Designing a nanobody against a Branchiostoma liver-like fatty acid-binding protein

The target, possibly one domain of the full protein: MAANSYTGTWTLDSSDNFDEFMKAIGVGEEMRKIGNAAKPTFEILQDSDRFTWTTVTEVGEHTNSFTIDKQVEEIVMDGTKKMTTYTWNGPKLEAVYDYQGQPVVISREVQGDVMTAVLTVGDVICTRQYKRQN

The starting nanobody: EVQLAESGGGLVEPGGSLRLSCAASGRTLSGGAIGWGRQAPGKQRELVATILGRGQTIYVDSVKGRFTISRDNAKNTVYLQMNSLKPEDTAVYYCNALKLLTFFYIIESWGQGTQVTVSS

Folding the sequences together gives this model.
């Protein structure tokens, strides 16, 4: 397995149950239509435990930088600011935040040229897969 | 942070047309998503139309086919052409800017609003 395996450009290949995930975290109808229509590209630079992660969609572009096990302030899906920590769980890159007393877990794993993201809140599970581009 | 200024509201008869404008400052709109929401008397504010960074447009069903959103990136301005207006379209219309964050979208800001009244 190559070091810095998240580095690269990734495009959304498939998505399962994303509308229900967004609904479960309180996203309204038009915003869900926007989210479902978006086809994100990730441009990721991983340097050991440091990440620079750019997301590009039809909405725009956003760059997030974080270091494993160091808190960062993020605006989370309900629009509030939370201190978020990115951690390793075995081979998986995970972030957890609270939504109205329930944990929202975002877990990602790279296996070769496929990155699998599993988004969880309550009993709702969303799976999104990304393919590495060149 | 983006600042938004709406104009173009007014009084029209049913079946009439209005064109709303939203001028943005503080950042460019190119590559970003801008939209319109409205708040009718006694109701919650709702999004009605959005134009995405590459030009795709999204509408709620109640305005689809009647409203058209467009953008002029050179003027940093978004327009809402409202045709075949109905009394139920009466509302304060707000321009809004969407911001992409790590995994989702939020409304970064709303404008001050412009009144649209449709009555005979």
């Amino acid at each position: 397995m190559a070091a810095n395996s998240y580095t690269g450009t990734w495009t959304l290949d498939s998505s399962d149950n994303f509308d229900e995930f967004m609904k479960a975290i309180g996203v309204g109808e038009e915003m869900r239509k926007i989210g479902n229509a978006a086809k994100p590209t990730f441009e990721i630079l991983q340097d050991s435990d440091r990440f620079t992660w750019t997301t590009v969609t039809e909405v725009g572009e956003h760059t997030n930088s974080f270091t494993i096990d160091k808190q960062v302030e993020e605006i989370v899906m309900d629009g509030t600011k939370k201190m978020t920590t990115y951690t390793w769980n075995g081979p998986k890159l995970e972030a957890v935040y609270d939504y109205q007393g329930q944990p929202v877990v975002i877990s990602r794993e790279v296996q070769g040229d496929v990155m699998t993201a599993v988004l969880t809140v309550g009993d709702v599970i969303c799976t999104r897969q990304y393919k590495r581009q060149n | 942070e983006v600042q938004l200024a709406e104009s173009g509201g007014g009084l029209v008869e049913p079946g009439g047309s209005l064109r709303l404008s939203c001028a943005a400052s503080g950042r460019t709109l190119s590559g970003g998503a801008i939209g319109w929401g409205r708040q009718a008397p006694g109701k919650q504010r709702e999004l009605v139309a959005t134009i995405l960074g590459r030009g795709q447009t999204i509408y709620v069903d109640s305005v689809k086919g009647r409203f058209t959103i467009s953008r002029d990136n050179a003027k940093n301005t978004v327009y809402l052409q409202m045709n075949s207006l109905k009394p139920e379209d009466t509302a304060v219309y707000y321009c809004n800017a969407l911001k992409l964050l790590t995994f989702f979208y939020i409304i970064e800001s709303w404008g001050q609003g412009t009144q649209v009244t449709v009555s005979s």

The site spans a target helix carrying E30, M31, K33 and I34, a loop at E58 and V59, and neighboring strands. The binder's CDR2 and framework meet the helix, CDR2 also reaches the loop, and a hydrophobic CDR3 lies against helix and strands. Numbering is sequential along each chain, not by an antibody scheme. All structures and changes in binding here are computed rather than measured. Each trial alters the reference, the best design so far.

Binder T102 grazes the target near H62 and E74, while binder F104 rests on target M77. What does T102→S/F104→L do? Predicted binding is weaker. The model cannot place this variant reliably, so no contacts explain the loss, and neither substitution can be singled out.

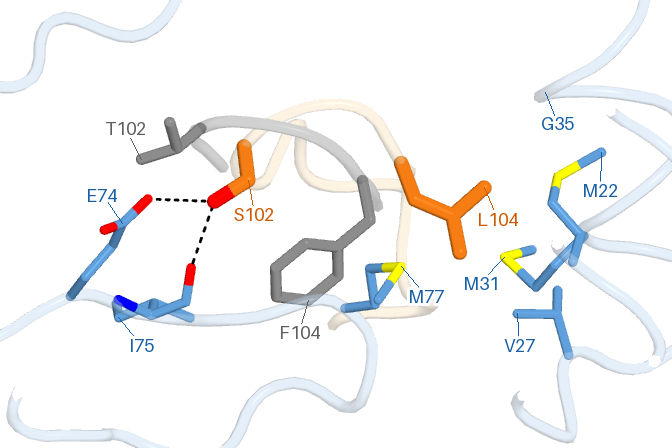
T102→S/F104→L near target M31, E74 and M77, with old side chains gray, new ones orange and target residues blue. Each close-up shows one of several predicted models, with close polar atoms joined by dashes; the discussion ignores those that don't recur across predictions.

Binder L101 touches target I75, beside the loosely engaged binder T102. How does L101→F/T102→G fare? It is predicted to bind better and becomes the reference. F101 reaches target H62 as well as I75, G102 makes a backbone hydrogen bond with H62, and binder F103 shifts onto target W53 and N64. Glycine may let the loop settle against the strands, though the larger ring could also contribute.

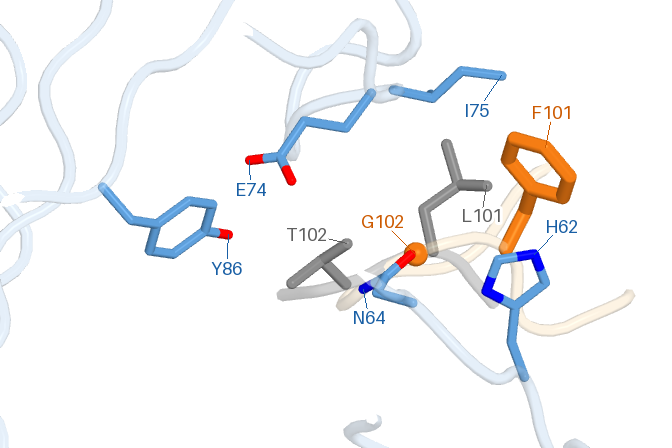
L101→F/T102→G beside target H62, N64 and I75.

In CDR2, T50 hydrogen-bonds with target E30 and leans on I34. What happens when T50→R puts a positive charge by that glutamate? The variant is inferior by the score. A salt bridge forms, but binder framework residues V48 and V60 lose their contacts with E30. The long arginine probably disturbs a close fit that threonine allows.

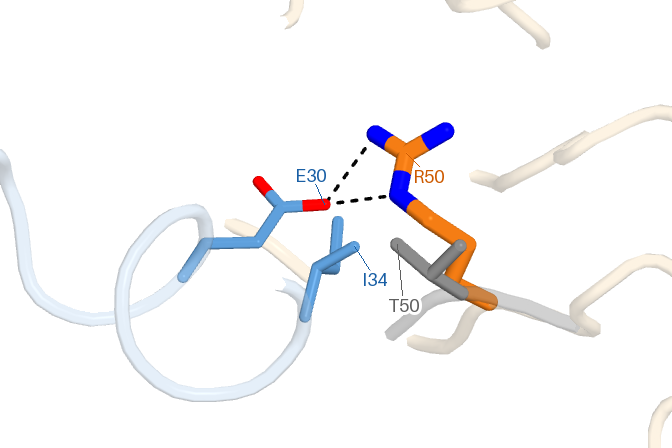
T50→R with target E30 and I34.

Binder G53 now only brushes target E58, and binder R54 lies against it. Where does G53→S/R54→N lead? Predicted binding is stronger, and both substitutions are kept. S53 hydrogen-bonds to the E58 backbone through its own backbone and its hydroxyl, while N54 maintains the packing. Securing the target loop plausibly helps, but the pair is tested only together.

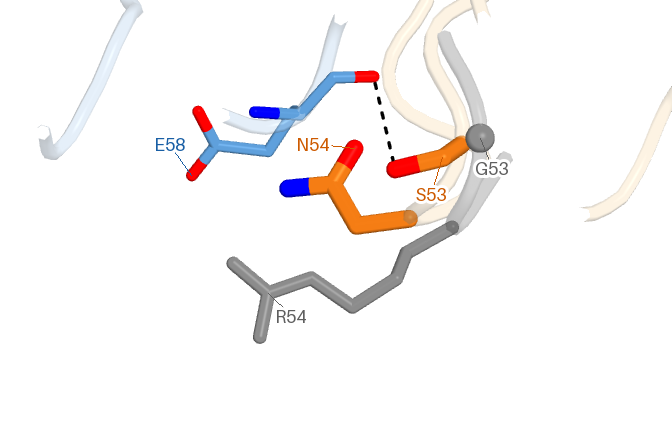
G53→S/R54→N at target E58.

The CDR3 ring of F103 sits against target F42, W53 and N64. What follows from F103→P? The design is less likely to bind, by the model. Proline finds no lasting contact, and binder F104 loses target M31. Its small ring probably cannot reach the target's aromatic residues, and it also constrains the backbone.

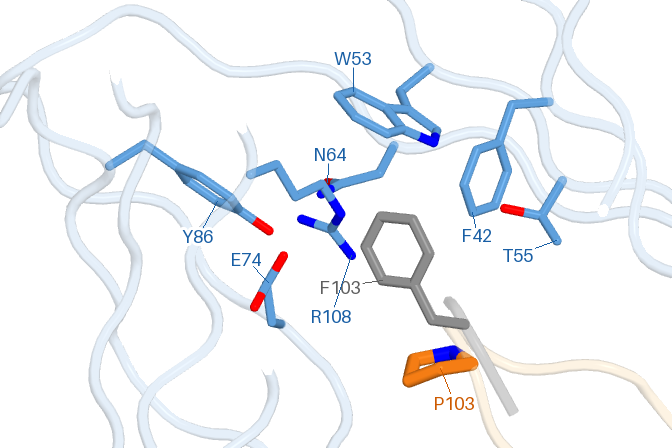
F103→P among target F42, W53 and N64.

Binder T50 engages target E30 and I34, and binder N54 touches target E58. How does T50→K/N54→K, a lysine by each glutamate, compare? It is predicted to bind far worse, and no dependable complex emerges. Crowding at position 50 would fit the arginine result, but the lysines' effects cannot be separated.

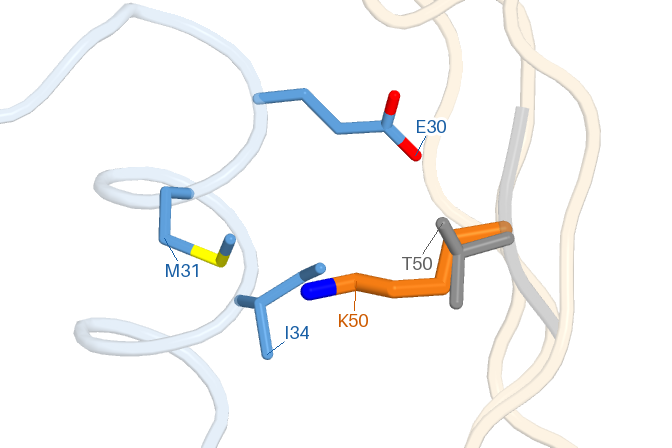
T50→K laid onto the earlier design's pose, with target E30, M31 and I34.

What if F103→E places an acid where the binder's ring meets target F42, W53 and N64? Predicted binding is much weaker. The glutamate keeps F42, forms a salt bridge with target R128 and hydrogen-bonds to Y130, but leaves W53 and N64. Backbone hydrogen bonds to target E29 and E30 also disappear. The new polar contacts probably cannot repay the cost of burying a charge and shifting the binder.

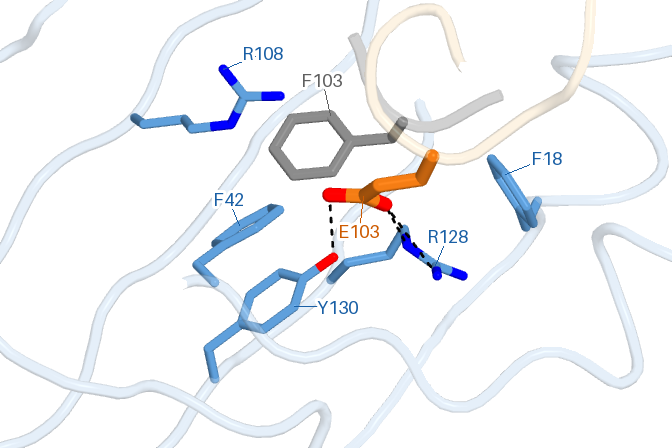
F103→E near target F42, R128 and Y130, with the old binder laid onto the new pose.

Binder I58 lies along the target helix at K33 and I34. Does moving its side-chain branch, with I58→L, matter? The variant is superior by the score and becomes the reference. L58 keeps I34 and trades K33 for A37, although binder V48 and A49 lose backbone hydrogen bonds to target E30. Leucine's shape may better match this nonpolar patch of the helix.

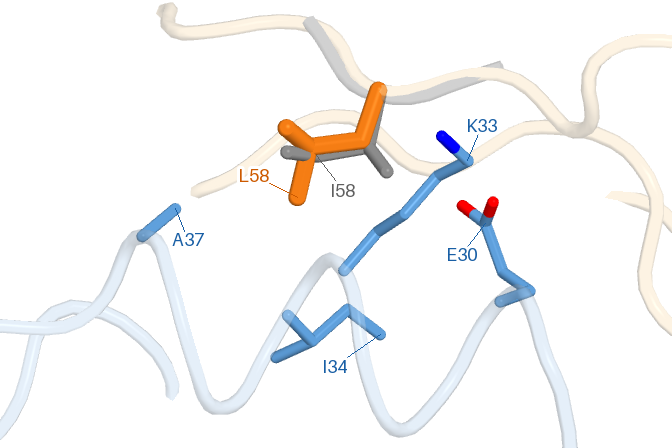
I58→L against target K33, I34 and A37.

In this reference, binder F103 contacts target W53 and N64. How does F103→P behave with L58 present? It is predicted to bind far worse. Proline again has no stable partner, and binder F104 loses target M22, V27 and M31. This suggests that position 103 also helps orient its neighbor.

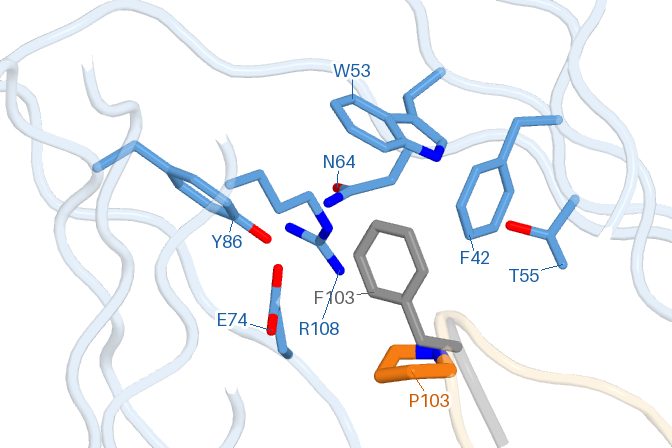
F103→P with target F42, W53 and N64.

Binder N54 touches target E58, while binder Y105 nestles among target M31, I34, T57 and V59 and hydrogen-bonds to T57. What comes of N54→R/Y105→H? By the model, binding is less likely. R54 still meets E58 and H105 keeps the hydrogen bond, but H105 misses M31 and other CDR3 contacts rearrange. The smaller ring may bridge helix and loop less well, although R54 could share responsibility.

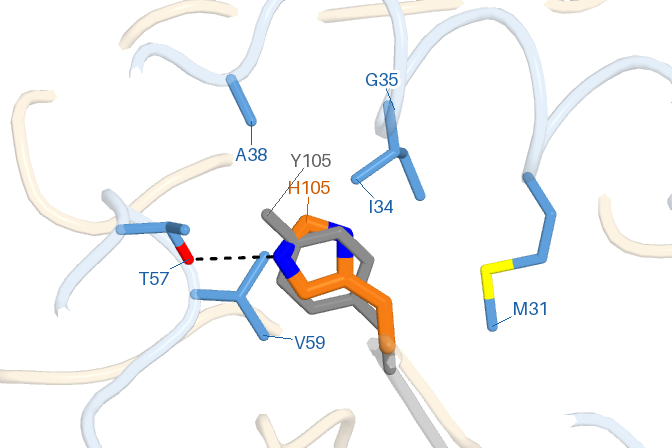
Y105→H amid target M31, I34, T57 and V59.

In CDR1, A33 touches target V59, and in CDR3, F104 fills a space lined by target M22, V27, M31, G35 and M77. What is the effect of A33→Y/F104→M? The design is far inferior by the score. With no trustworthy structure, crowding by tyrosine and loss of the phenylalanine ring both remain guesses.

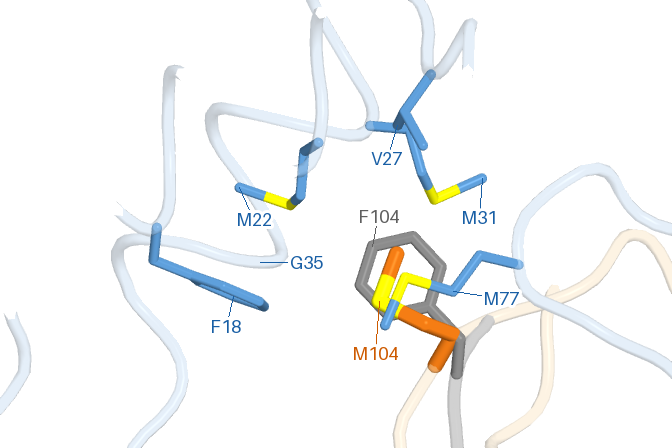
F104→M surrounded by target F18, M22, V27, M31 and M77.

Binder G32 makes only glancing contact with target E58 and V59. What does adding a side chain through G32→V bring? Predicted binding is much weaker. Valine makes no consistent contact, and binder I107 gains target M31, so the contacts do not explain the drop. CDR1 may need a backbone shape that glycine permits.

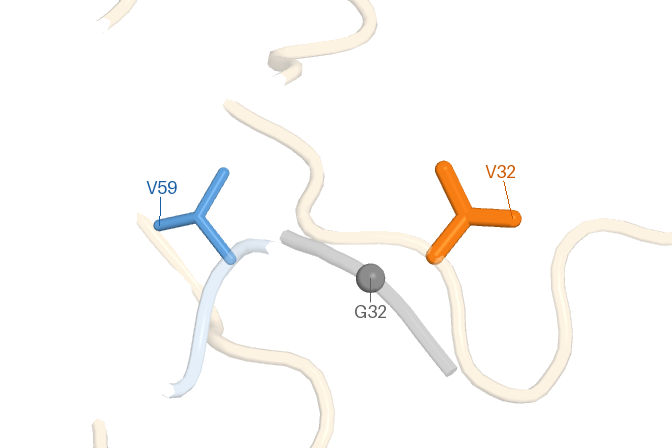
G32→V near target V59.

Binder F101 rests on target H62 and I75. How does exchanging its ring for a charged chain, F101→R, turn out? It is predicted to bind better and is carried forward. R101 keeps both partners, binder G102 gains a backbone hydrogen bond to target N64, and binder F104 reaches target F18. No salt bridge appears, so arginine's flexible stem may preserve the packing while letting CDR3 seat better.

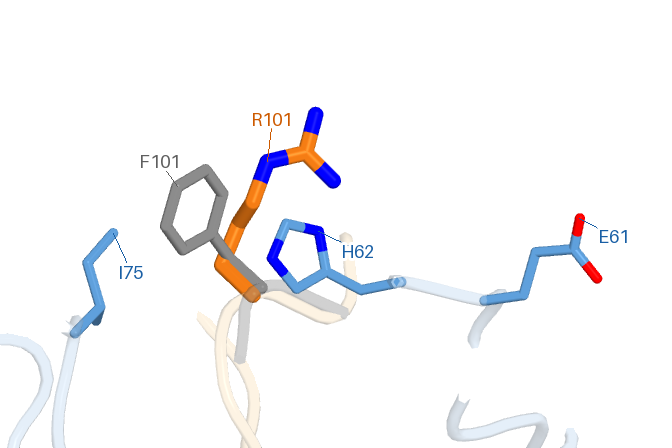
F101→R beside target E61, H62 and I75.

Binder F103 meets target F42, W53 and N64, while binder F104 contacts target F18, M22, V27, M31, G35 and M77. What results from F103→E/F104→I? The model makes binding far less likely. E103 forms salt bridges with target R108 and R128 but abandons W53 and N64, and I104 loses V27, M31 and G35. CDR2 sheds contacts too. Charge pairing again seems a poor replacement for aromatic packing.

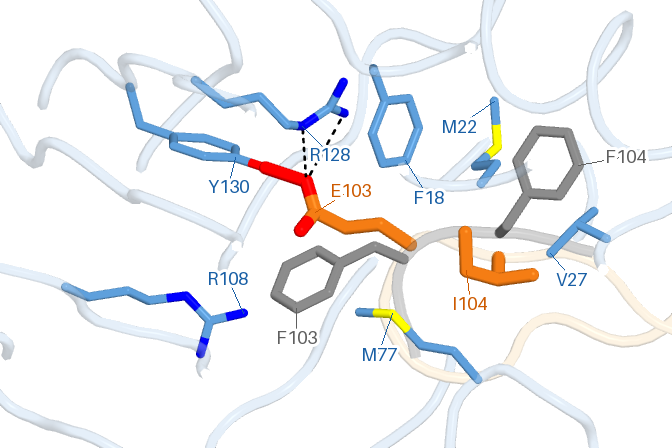
F103→E/F104→I near target F18, M22, R108 and R128, with the old binder laid onto the new pose.

Binder N54 lies against target E58. What does N54→H change? The variant is predicted to bind much worse. Histidine still touches E58, and the only contact lost is between binder F104 and target F18, which hardly explains so large an effect.

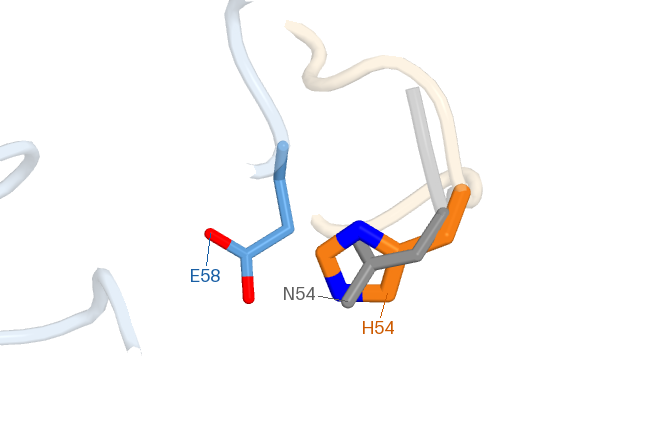
N54→H at target E58.

The best design carries G53→S/R54→N/I58→L/L101→R/T102→G. It is predicted to bind far better than the start, and its interface is modelled with confidence.

Its sequence: EVQLAESGGGLVEPGGSLRLSCAASGRTLSGGAIGWGRQAPGKQRELVATILSNGQTLYVDSVKGRFTISRDNAKNTVYLQMNSLKPEDTAVYYCNALKLRGFFYIIESWGQGTQVTVSS

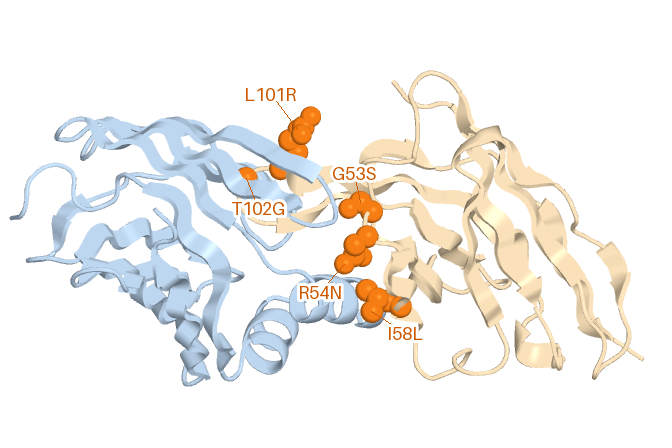
The final complex, with the target pale blue, the binder pale orange and side chains that differ from the start as orange spheres.

The predictions favor an aromatic CDR3 core: F103 against target F42 and W53, F104 among the target's methionines, and Y105 between helix and loop. The evidence is most direct for F103, since the other two change only alongside other substitutions. Next to this core, they favor arginine at 101 packing on target H62 and I75, in a loop with glycine at 102.

In CDR2, they favor compact, polar T50 at target E30, leucine at 58 on target I34 and A37, and the small polar pair S53 and N54 at target E58. They disfavor long basic side chains at binder position 50, histidine at 54, valine in place of G32, and proline or glutamate at 103. Against this site, the modelled salt bridges gained at positions 50 and 103 do not appear to make up for the close fit they displace.